# Minibinder substitutions against a Streptomyces acyl carrier protein

Target, acyl carrier protein: MDELMTRVADIARRHLPPESSTALSDPDAELTAAGLESLLVVALLVDLEQELSVTFPAELIQWDTFRSVRSISRAVAGLRPAPATGDTTA

Starting binder: SNEAKKYLEKKLDQAEEDLKEVREAVENGSETEEEIKEELRSILYNLLDAVVRVGDEIEEEEIKEVDEIIDDVFEVIELFVKKFGINN

This is the structural model for those sequences.
């Protein structure tokens, strides 16, 4: 998760102006407060799918999913065809 | 340019029409869950593609219009999730 969150933050940083990128140091910071508006969310979605080799099903394309780096990272973790990690704790 | 503006207006009009149809399908159950998922994703991808093609020529007013349509798409997705009991 920390590694994935770092990767997600790096991808998200591409869609924000440099002055906003400091907010991405906090995985719980609201991305809309950092300037991530609706169009940029869709652009981020596409980049995440391409860079991380995942496909977001429509049910995950919601504001709650893209609220923060942490929320994006948890959604991606559930979609990735990664090696079995065994960390699916409740 | 006038060409870029016409192209974008056409794509936005199409997105609004498509979204209206998908919203009706969600509300009345006229399409399968899979059909609705694909249509919602397609609307978003087509909008982004149109914006990318217009590139630097897009005006702030047009970005705002795109943002409003995307907000509406997210609203329909929320309705879809509630109706079909789909949670993450």
């Amino acid at each position: 998760m920390d590694e994935l969150m770092t990767r997600v933050a790096d991808i998200a940083r591409r869609h924000l102006p440099p002055e906003s990128s400091t907010a991405l140091s906090d995985p719980d910071a609201e991305l809309t407060a950092a300037g991530l508006e609706s169009l940029l969310v869709v652009a981020l979605l596409v980049d995440l799918e391409q860079e991380l080799s995942v496909t977001f099903p429509a049910e995950l394309i919601q504001w709650d999913t893209f609220r923060s780096v942490r929320s994006i990272s948890r959604a991606v973790a559930g979609l990735r065809p990664a090696p079995a990690t065994g960390d699916t704790t409740a | 340019s006038n060409e870029a503006k016409k192209y974008l207006e056409k794509k936005l009009d199409q997105a609004e029409e498509d979204l209206k149809e998908v919203r009706e399908a969600v509300e009345n159950g006229s399409e399968t869950e899979e059909e609705i998922k694909e249509e919602l994703r397609s609307i978003l991808y087509n909008l982004l593609d149109a914006v990318v093609r217009v590139g630097d020529e897009i005006e702030e007013e047009e970005i705002k219009e795109v943002d409003e349509i995307i907000d509406d798409v997210f609203e329909v997705i929320e309705l879809f999730v509630k109706k079909f009991g789909i949670n993450n």

All structures and binding effects here are computational predictions of the interface, not measurements.

## Round 1: p.Leu44Tyr

Modelled with the target, p.Leu44Tyr appears to be a weaker binder. In binder helix 2, Leu44 rests against target Val42 and Ile61. Tyrosine trades Ile61 for target Leu45, while binder Lys37 loses its salt bridge and Arg41 its backbone hydrogen bond, suggesting that the ring displaces the helix. The starting design remains the baseline.

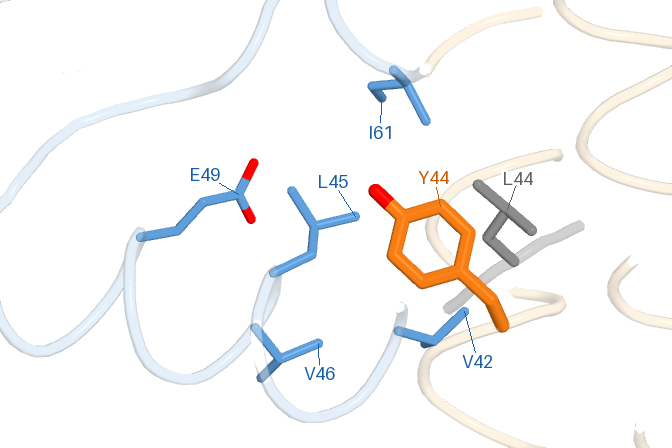
p.Leu44Tyr near target Val42, Leu45 and Ile61, with the old side chain gray, the new one orange and target residues blue. Here and below, any dashes link polar atoms that lie close in one sampled model; a bond that most other predictions lack is treated as absent in the text.

## Round 2: p.Asp67Phe

Following p.Asp67Phe, predicted binding is far weaker. Asp67, in binder helix 3, touches target Ser38 and hydrogen-bonds to the backbone of target Leu39. A phenyl ring cannot make that bond, a plausible cause, though the variant has no reliable placement to inspect. The baseline stands.

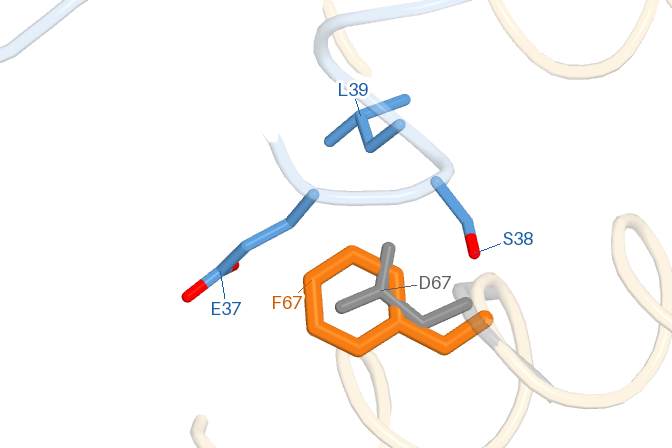
p.Asp67Phe near target Glu37, Ser38 and Leu39.

## Round 3: p.Asp67Asn

Computationally, p.Asp67Asn binds far more favorably than the baseline. Asparagine keeps the bond to target Leu39 and hydrogen-bonds to target Glu37, where aspartate puts two negative charges close together. Replacing repulsion with attraction probably explains the gain. This variant becomes the baseline.

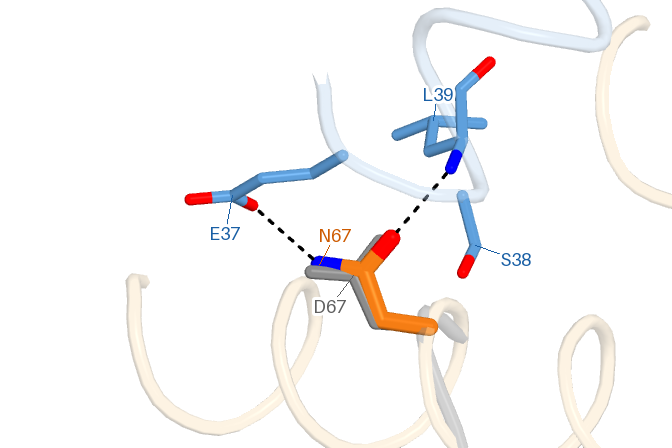
p.Asp67Asn near target Glu37, Ser38 and Leu39.

## Round 4: p.Leu40Phe/p.Ile77Leu

The p.Leu40Phe/p.Ile77Leu variant is expected to bind less avidly than the baseline. In helix 2, binder Leu40 lies against target Ala58, which phenylalanine only grazes. In helix 3, binder position 77 keeps target Ile61 but exchanges Glu59 for Ala58. Either new shape could be responsible, and neither is kept.

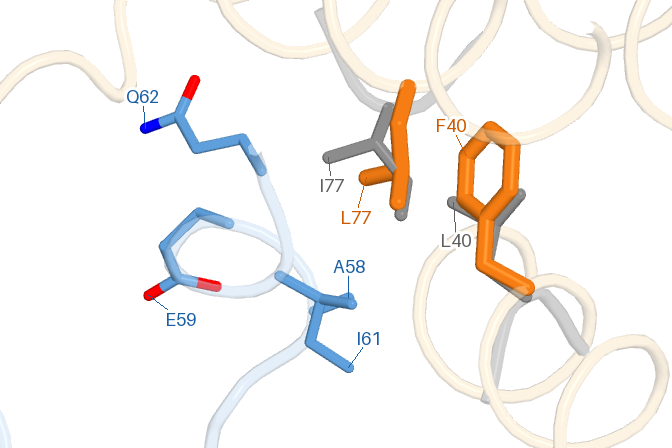
p.Leu40Phe/p.Ile77Leu near target Ala58, Glu59 and Ile61.

## Round 5: p.Leu40Asn/p.Ile77Asn

For p.Leu40Asn/p.Ile77Asn, the prediction is sharply reduced binding. Binder Asn40 loses target Ala58, and Asn77 replaces packing against target Glu59 and Ile61 with a hydrogen bond to the Ile61 backbone. That bond seemingly cannot repay the lost nonpolar contact. Both substitutions are dropped.

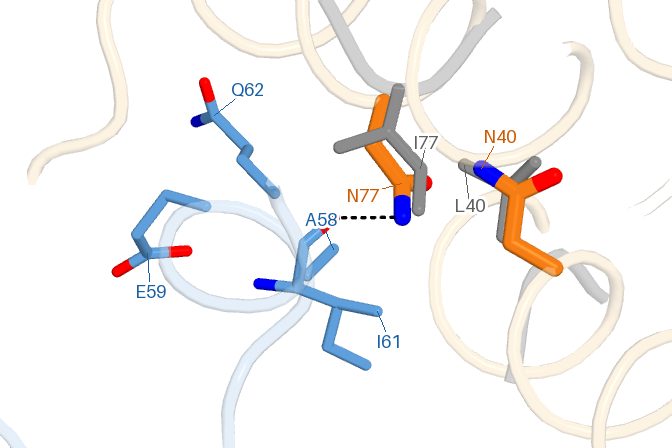
p.Leu40Asn/p.Ile77Asn near target Ala58, Glu59 and Ile61.

## Round 6: p.Leu48Pro/p.Ile70Val

Note on p.Leu48Pro/p.Ile70Val: a much worse binder, by prediction. Binder Leu48 covers target Val42, Ala43 and Val46, whereas proline reaches only Val42 and may distort helix 2. In helix 3, the shorter Val70 loses target Leu39. Their separate costs are unknown, and the baseline holds.

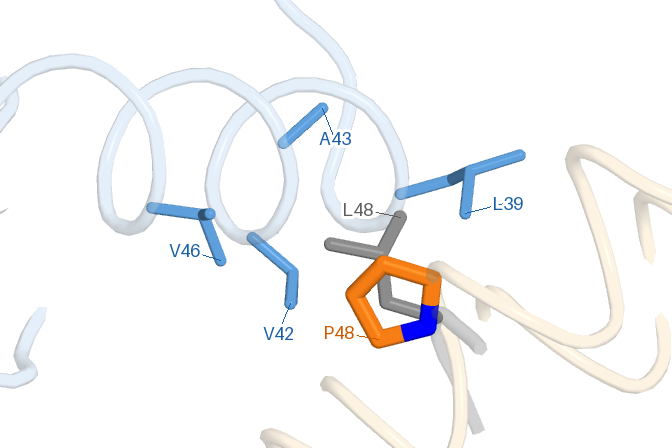
p.Leu48Pro near target Val42, Ala43 and Val46.

## Round 7: p.Tyr45Trp

In the modelled complex, p.Tyr45Trp seems no different as a binder. Both rings reach from helix 2 to target Leu45 and Val46. Tryptophan leans on target Glu49 instead of hydrogen-bonding to it, apparently an even trade. Tyrosine stays.

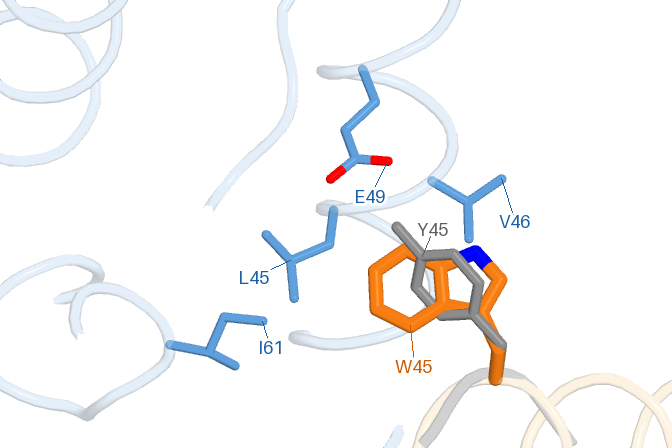
p.Tyr45Trp near target Leu45, Val46 and Glu49.

## Round 8: p.Lys37Glu

After p.Lys37Glu, computed binding is about as strong as before. This helix 2 position gives up a salt bridge with target Glu59 and now faces it with a like charge. Added contact with target Pro57 and a hydrogen bond to the Ala58 backbone may compensate, or the bridge may matter little. The baseline is unchanged.

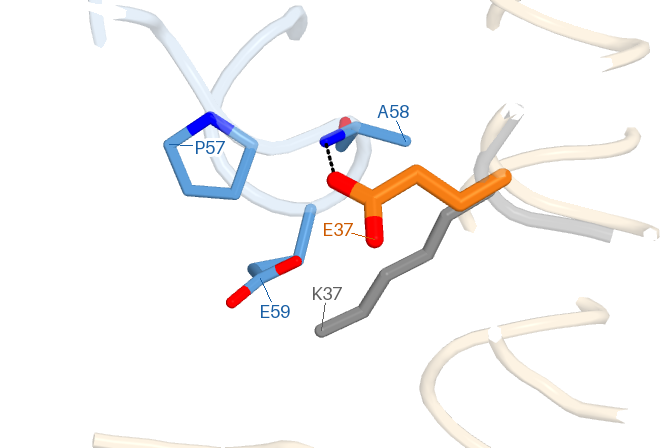
p.Lys37Glu near target Pro57, Ala58 and Glu59.

## Round 9: p.Leu44Val/p.Leu48Val

By computation, p.Leu44Val/p.Leu48Val binds far less favorably than the baseline. Together the binder's leucines span target Val42, Ala43, Val46 and Ile61. Valine is shorter and less suited to helices, which may explain why no dependable bound arrangement emerges. Both leucines remain.

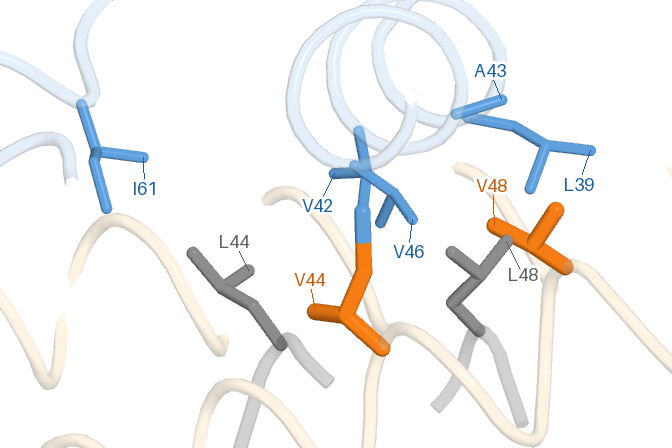
p.Leu44Val/p.Leu48Val near target Val42, Ala43, Val46 and Ile61.

## Round 10: p.Leu48Met

The p.Leu48Met variant is expected to bind about as well as the baseline. Methionine retains target Val42 and Ala43 and exchanges Val46 for Leu39. Its flexible nonpolar chain seems to cover the patch equally well, but it is not carried forward.

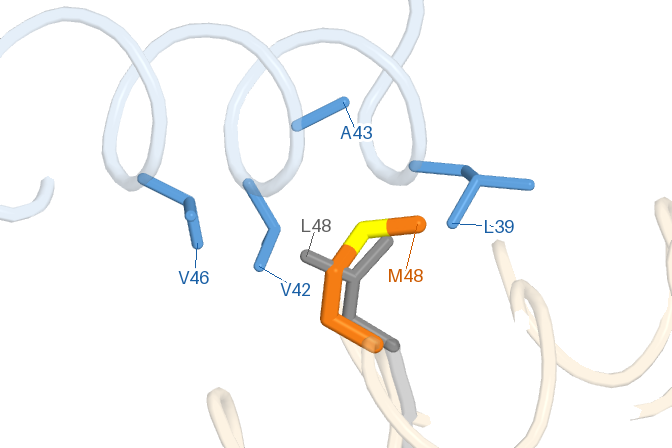
p.Leu48Met near target Leu39, Val42, Ala43 and Val46.

## Round 11: p.Ile70Thr/p.Ile86His

The predicted call on p.Ile70Thr/p.Ile86His is reduced binding. Binder Thr70, smaller and more polar, keeps target Ser38 but loses the nonpolar Leu39 and Val42. In the binder's terminal loop, His86 lacks isoleucine's contact with target Glu59. Either loss could matter, and both isoleucines stay.

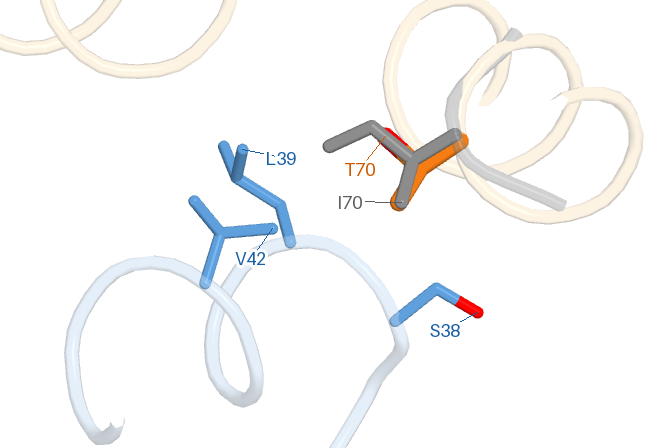
p.Ile70Thr near target Ser38, Leu39 and Val42.

## Round 12: p.Phe74Met

Note on p.Phe74Met: predicted to be roughly neutral. From helix 3, binder Phe74 meets target Ser38, Val41, Ile61 and Trp63. Methionine keeps only Val41 and Trp63, suggesting that nonpolar contact there suffices without a ring. The baseline retains phenylalanine.

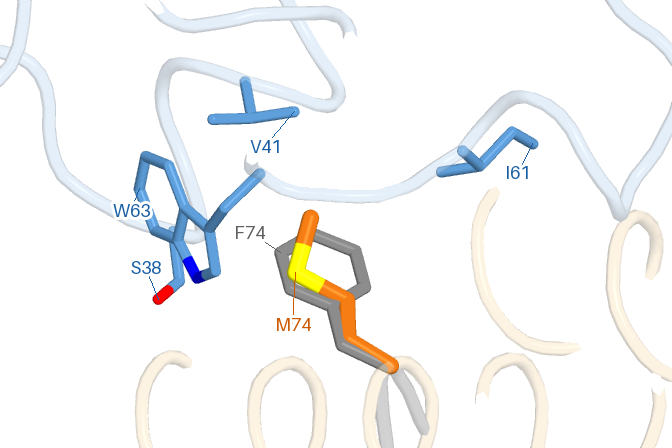
p.Phe74Met near target Val41, Ile61 and Trp63.

## Round 13: p.Asp71Ile

Modelled against the target, p.Asp71Ile looks like a weaker binder. Binder Asp71, in helix 3, hydrogen-bonds to target Ser38. Isoleucine touches target Trp63 instead, probably a poor exchange for a partner to the serine hydroxyl. Aspartate remains.

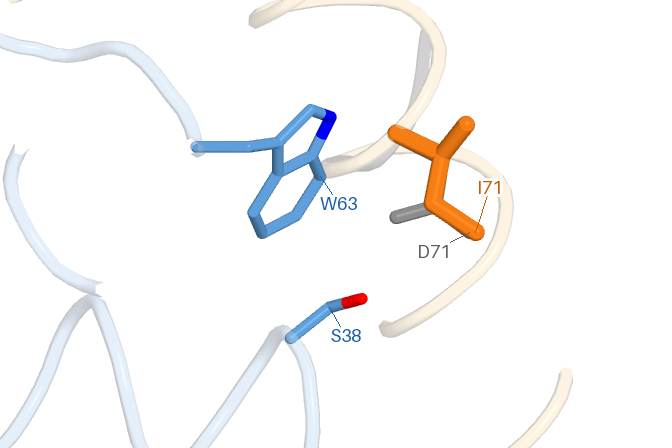
p.Asp71Ile near target Ser38 and Trp63.

## Round 14: p.Lys37Gly

Following p.Lys37Gly, the design is predicted to bind more strongly. Glycine scarcely reaches target Ala58 and loses the salt bridge to target Glu59, which now has binder Glu33's like charge nearby. These contacts do not explain the gain. The new baseline carries Gly37 alongside Asn67.

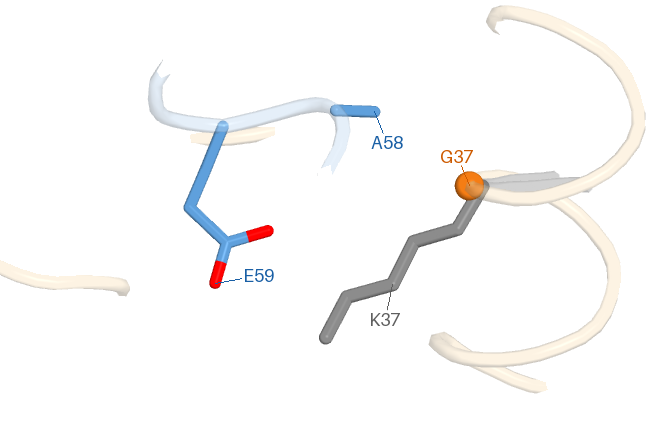
p.Lys37Gly near target Ala58 and Glu59.

## Round 15: p.Tyr45Leu

Computationally, p.Tyr45Leu binds comparably to the baseline. Leucine loses the hydrogen bond to target Glu49 and only brushes target Val42 and Val46. Taken with the tryptophan result, this suggests the bond is dispensable. The substitution is not kept.

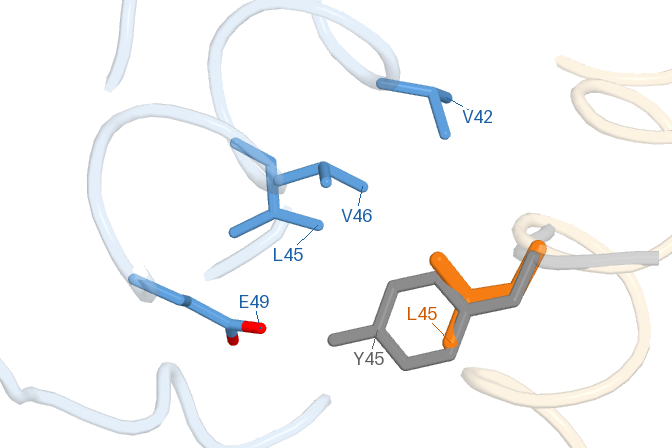
p.Tyr45Leu near target Val42, Val46 and Glu49.

## Round 16: p.Ile70Phe/p.Ile86Ala

The p.Ile70Phe/p.Ile86Ala variant is expected to bind less tightly than the baseline. Binder Phe70 meets target Ser38, Leu39 and Val42 just as isoleucine does, while Ala86 loses target Glu59. The lost loop contact may be responsible, but a poorly fitting ring cannot be excluded. Both are discarded.

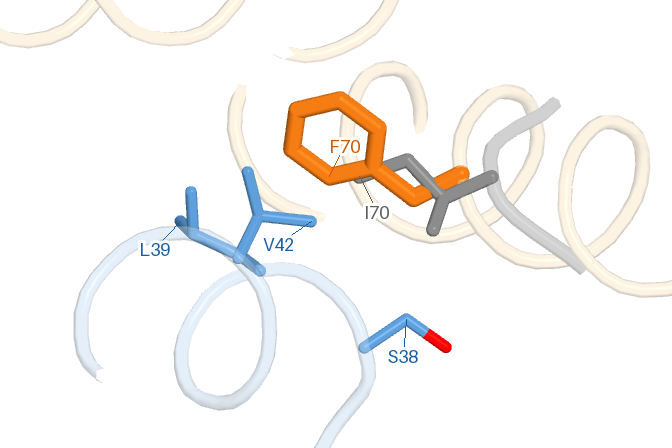
p.Ile70Phe near target Ser38, Leu39 and Val42.

## Round 17: p.Phe80Trp/p.Val81Lys

For p.Phe80Trp/p.Val81Lys, the prediction is enhanced binding. Late in helix 3, binder Trp80 settles against target Ala58 and Glu59, which phenylalanine hardly reaches. Lys81 preserves valine's contact with Glu59 and adds hydrogen bonds to its backbone and to target Gln62. Binder Asn88 also gains a bond to that backbone, and binder Glu33 no longer sits close to Glu59. Longer reach plausibly helps, though neither substitution is tested alone. Both join the baseline.

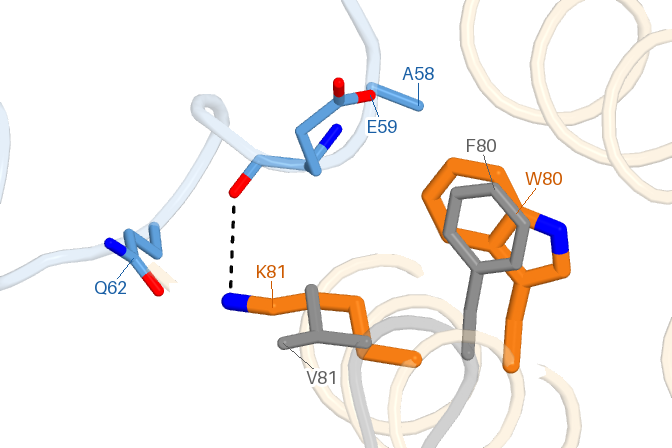
p.Phe80Trp/p.Val81Lys near target Ala58, Glu59 and Gln62.

## Round 18: p.Ile77Asp

Note on p.Ile77Asp: computed to be a far worse binder. Aspartate makes only glancing contact with target Ile61, which binder Leu44 also loses, and binder Arg41 comes off target Pro57 and Ala58. A charge beside this nonpolar surface is probably costly. Isoleucine stays.

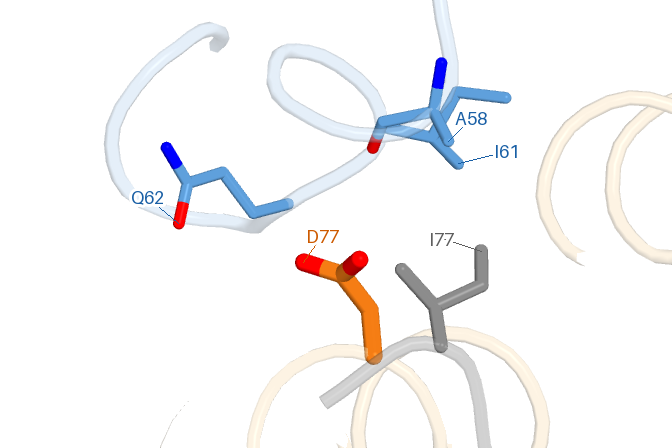
p.Ile77Asp near target Ala58, Ile61 and Gln62.

## Round 19: p.Ile86Arg

As modelled, p.Ile86Arg seems a weaker binder. Arginine replaces packing against target Glu59 with a salt bridge, but binder Asn88 loses its hold on target Glu59 and Leu60. The bridge apparently fails to offset those loop contacts, and the baseline stands.

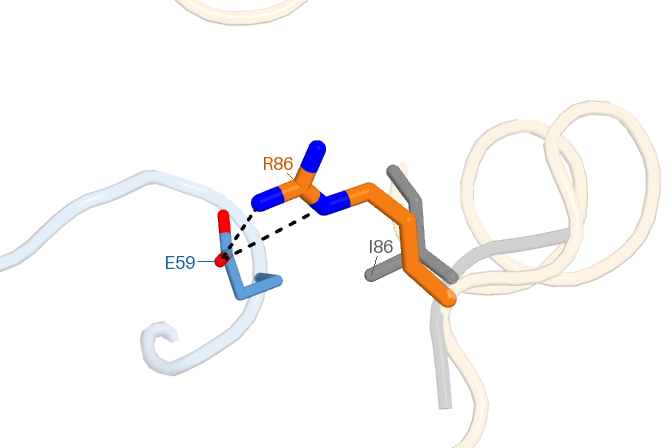
p.Ile86Arg near target Glu59.

## The resulting design and what the target wants

The best design carries p.Lys37Gly/p.Asp67Asn/p.Phe80Trp/p.Val81Lys. It is predicted to bind far better than the start, with a confidently modelled interface.

Final binder: SNEAKKYLEKKLDQAEEDLKEVREAVENGSETEEEIGEELRSILYNLLDAVVRVGDEIEEEEIKEVNEIIDDVFEVIELWKKKFGINN

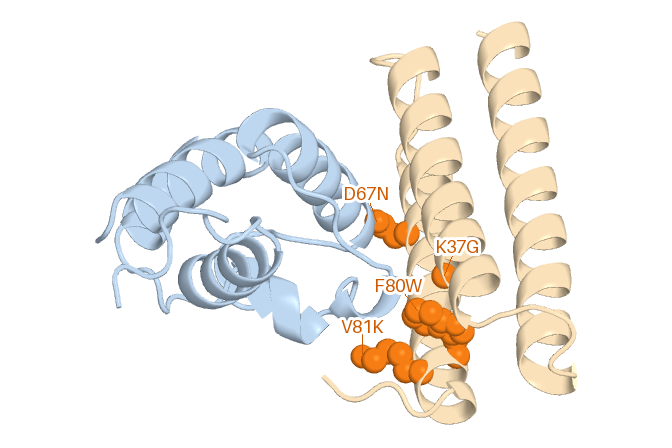
The final complex, with the target pale blue, the binder pale orange and side chains that differ from the start as orange spheres.

The predictions favor a nonpolar core in which binder Leu44, Leu48, Ile70, Phe74 and Ile77 cover target Leu39, Val41, Val42, Val46, Ile61 and Trp63. Methionine is tolerated at binder position 48 or 74, and position 45 accepts tryptophan or leucine.

Around that core they favor matched polar partners: neutral binder Asn67 beside target Glu37 and the Leu39 backbone, and binder Asp71 at target Ser38. Binder Arg41 pairs with target Glu49, though it is never varied. Near target Ala58, Glu59 and Gln62, the preferred binder has Trp80 with Lys81, retains Ile86 and, for unclear reasons, does better with Gly37.

On the binder, the predictions disfavor aspartate or phenylalanine at 67, tyrosine at 44, isoleucine at 71 and aspartate at 77. Paired substitutions also caution against shortening the core side chains or making them polar. Salt bridges to target Glu59, whether from binder position 37 or 86, bring no predicted advantage.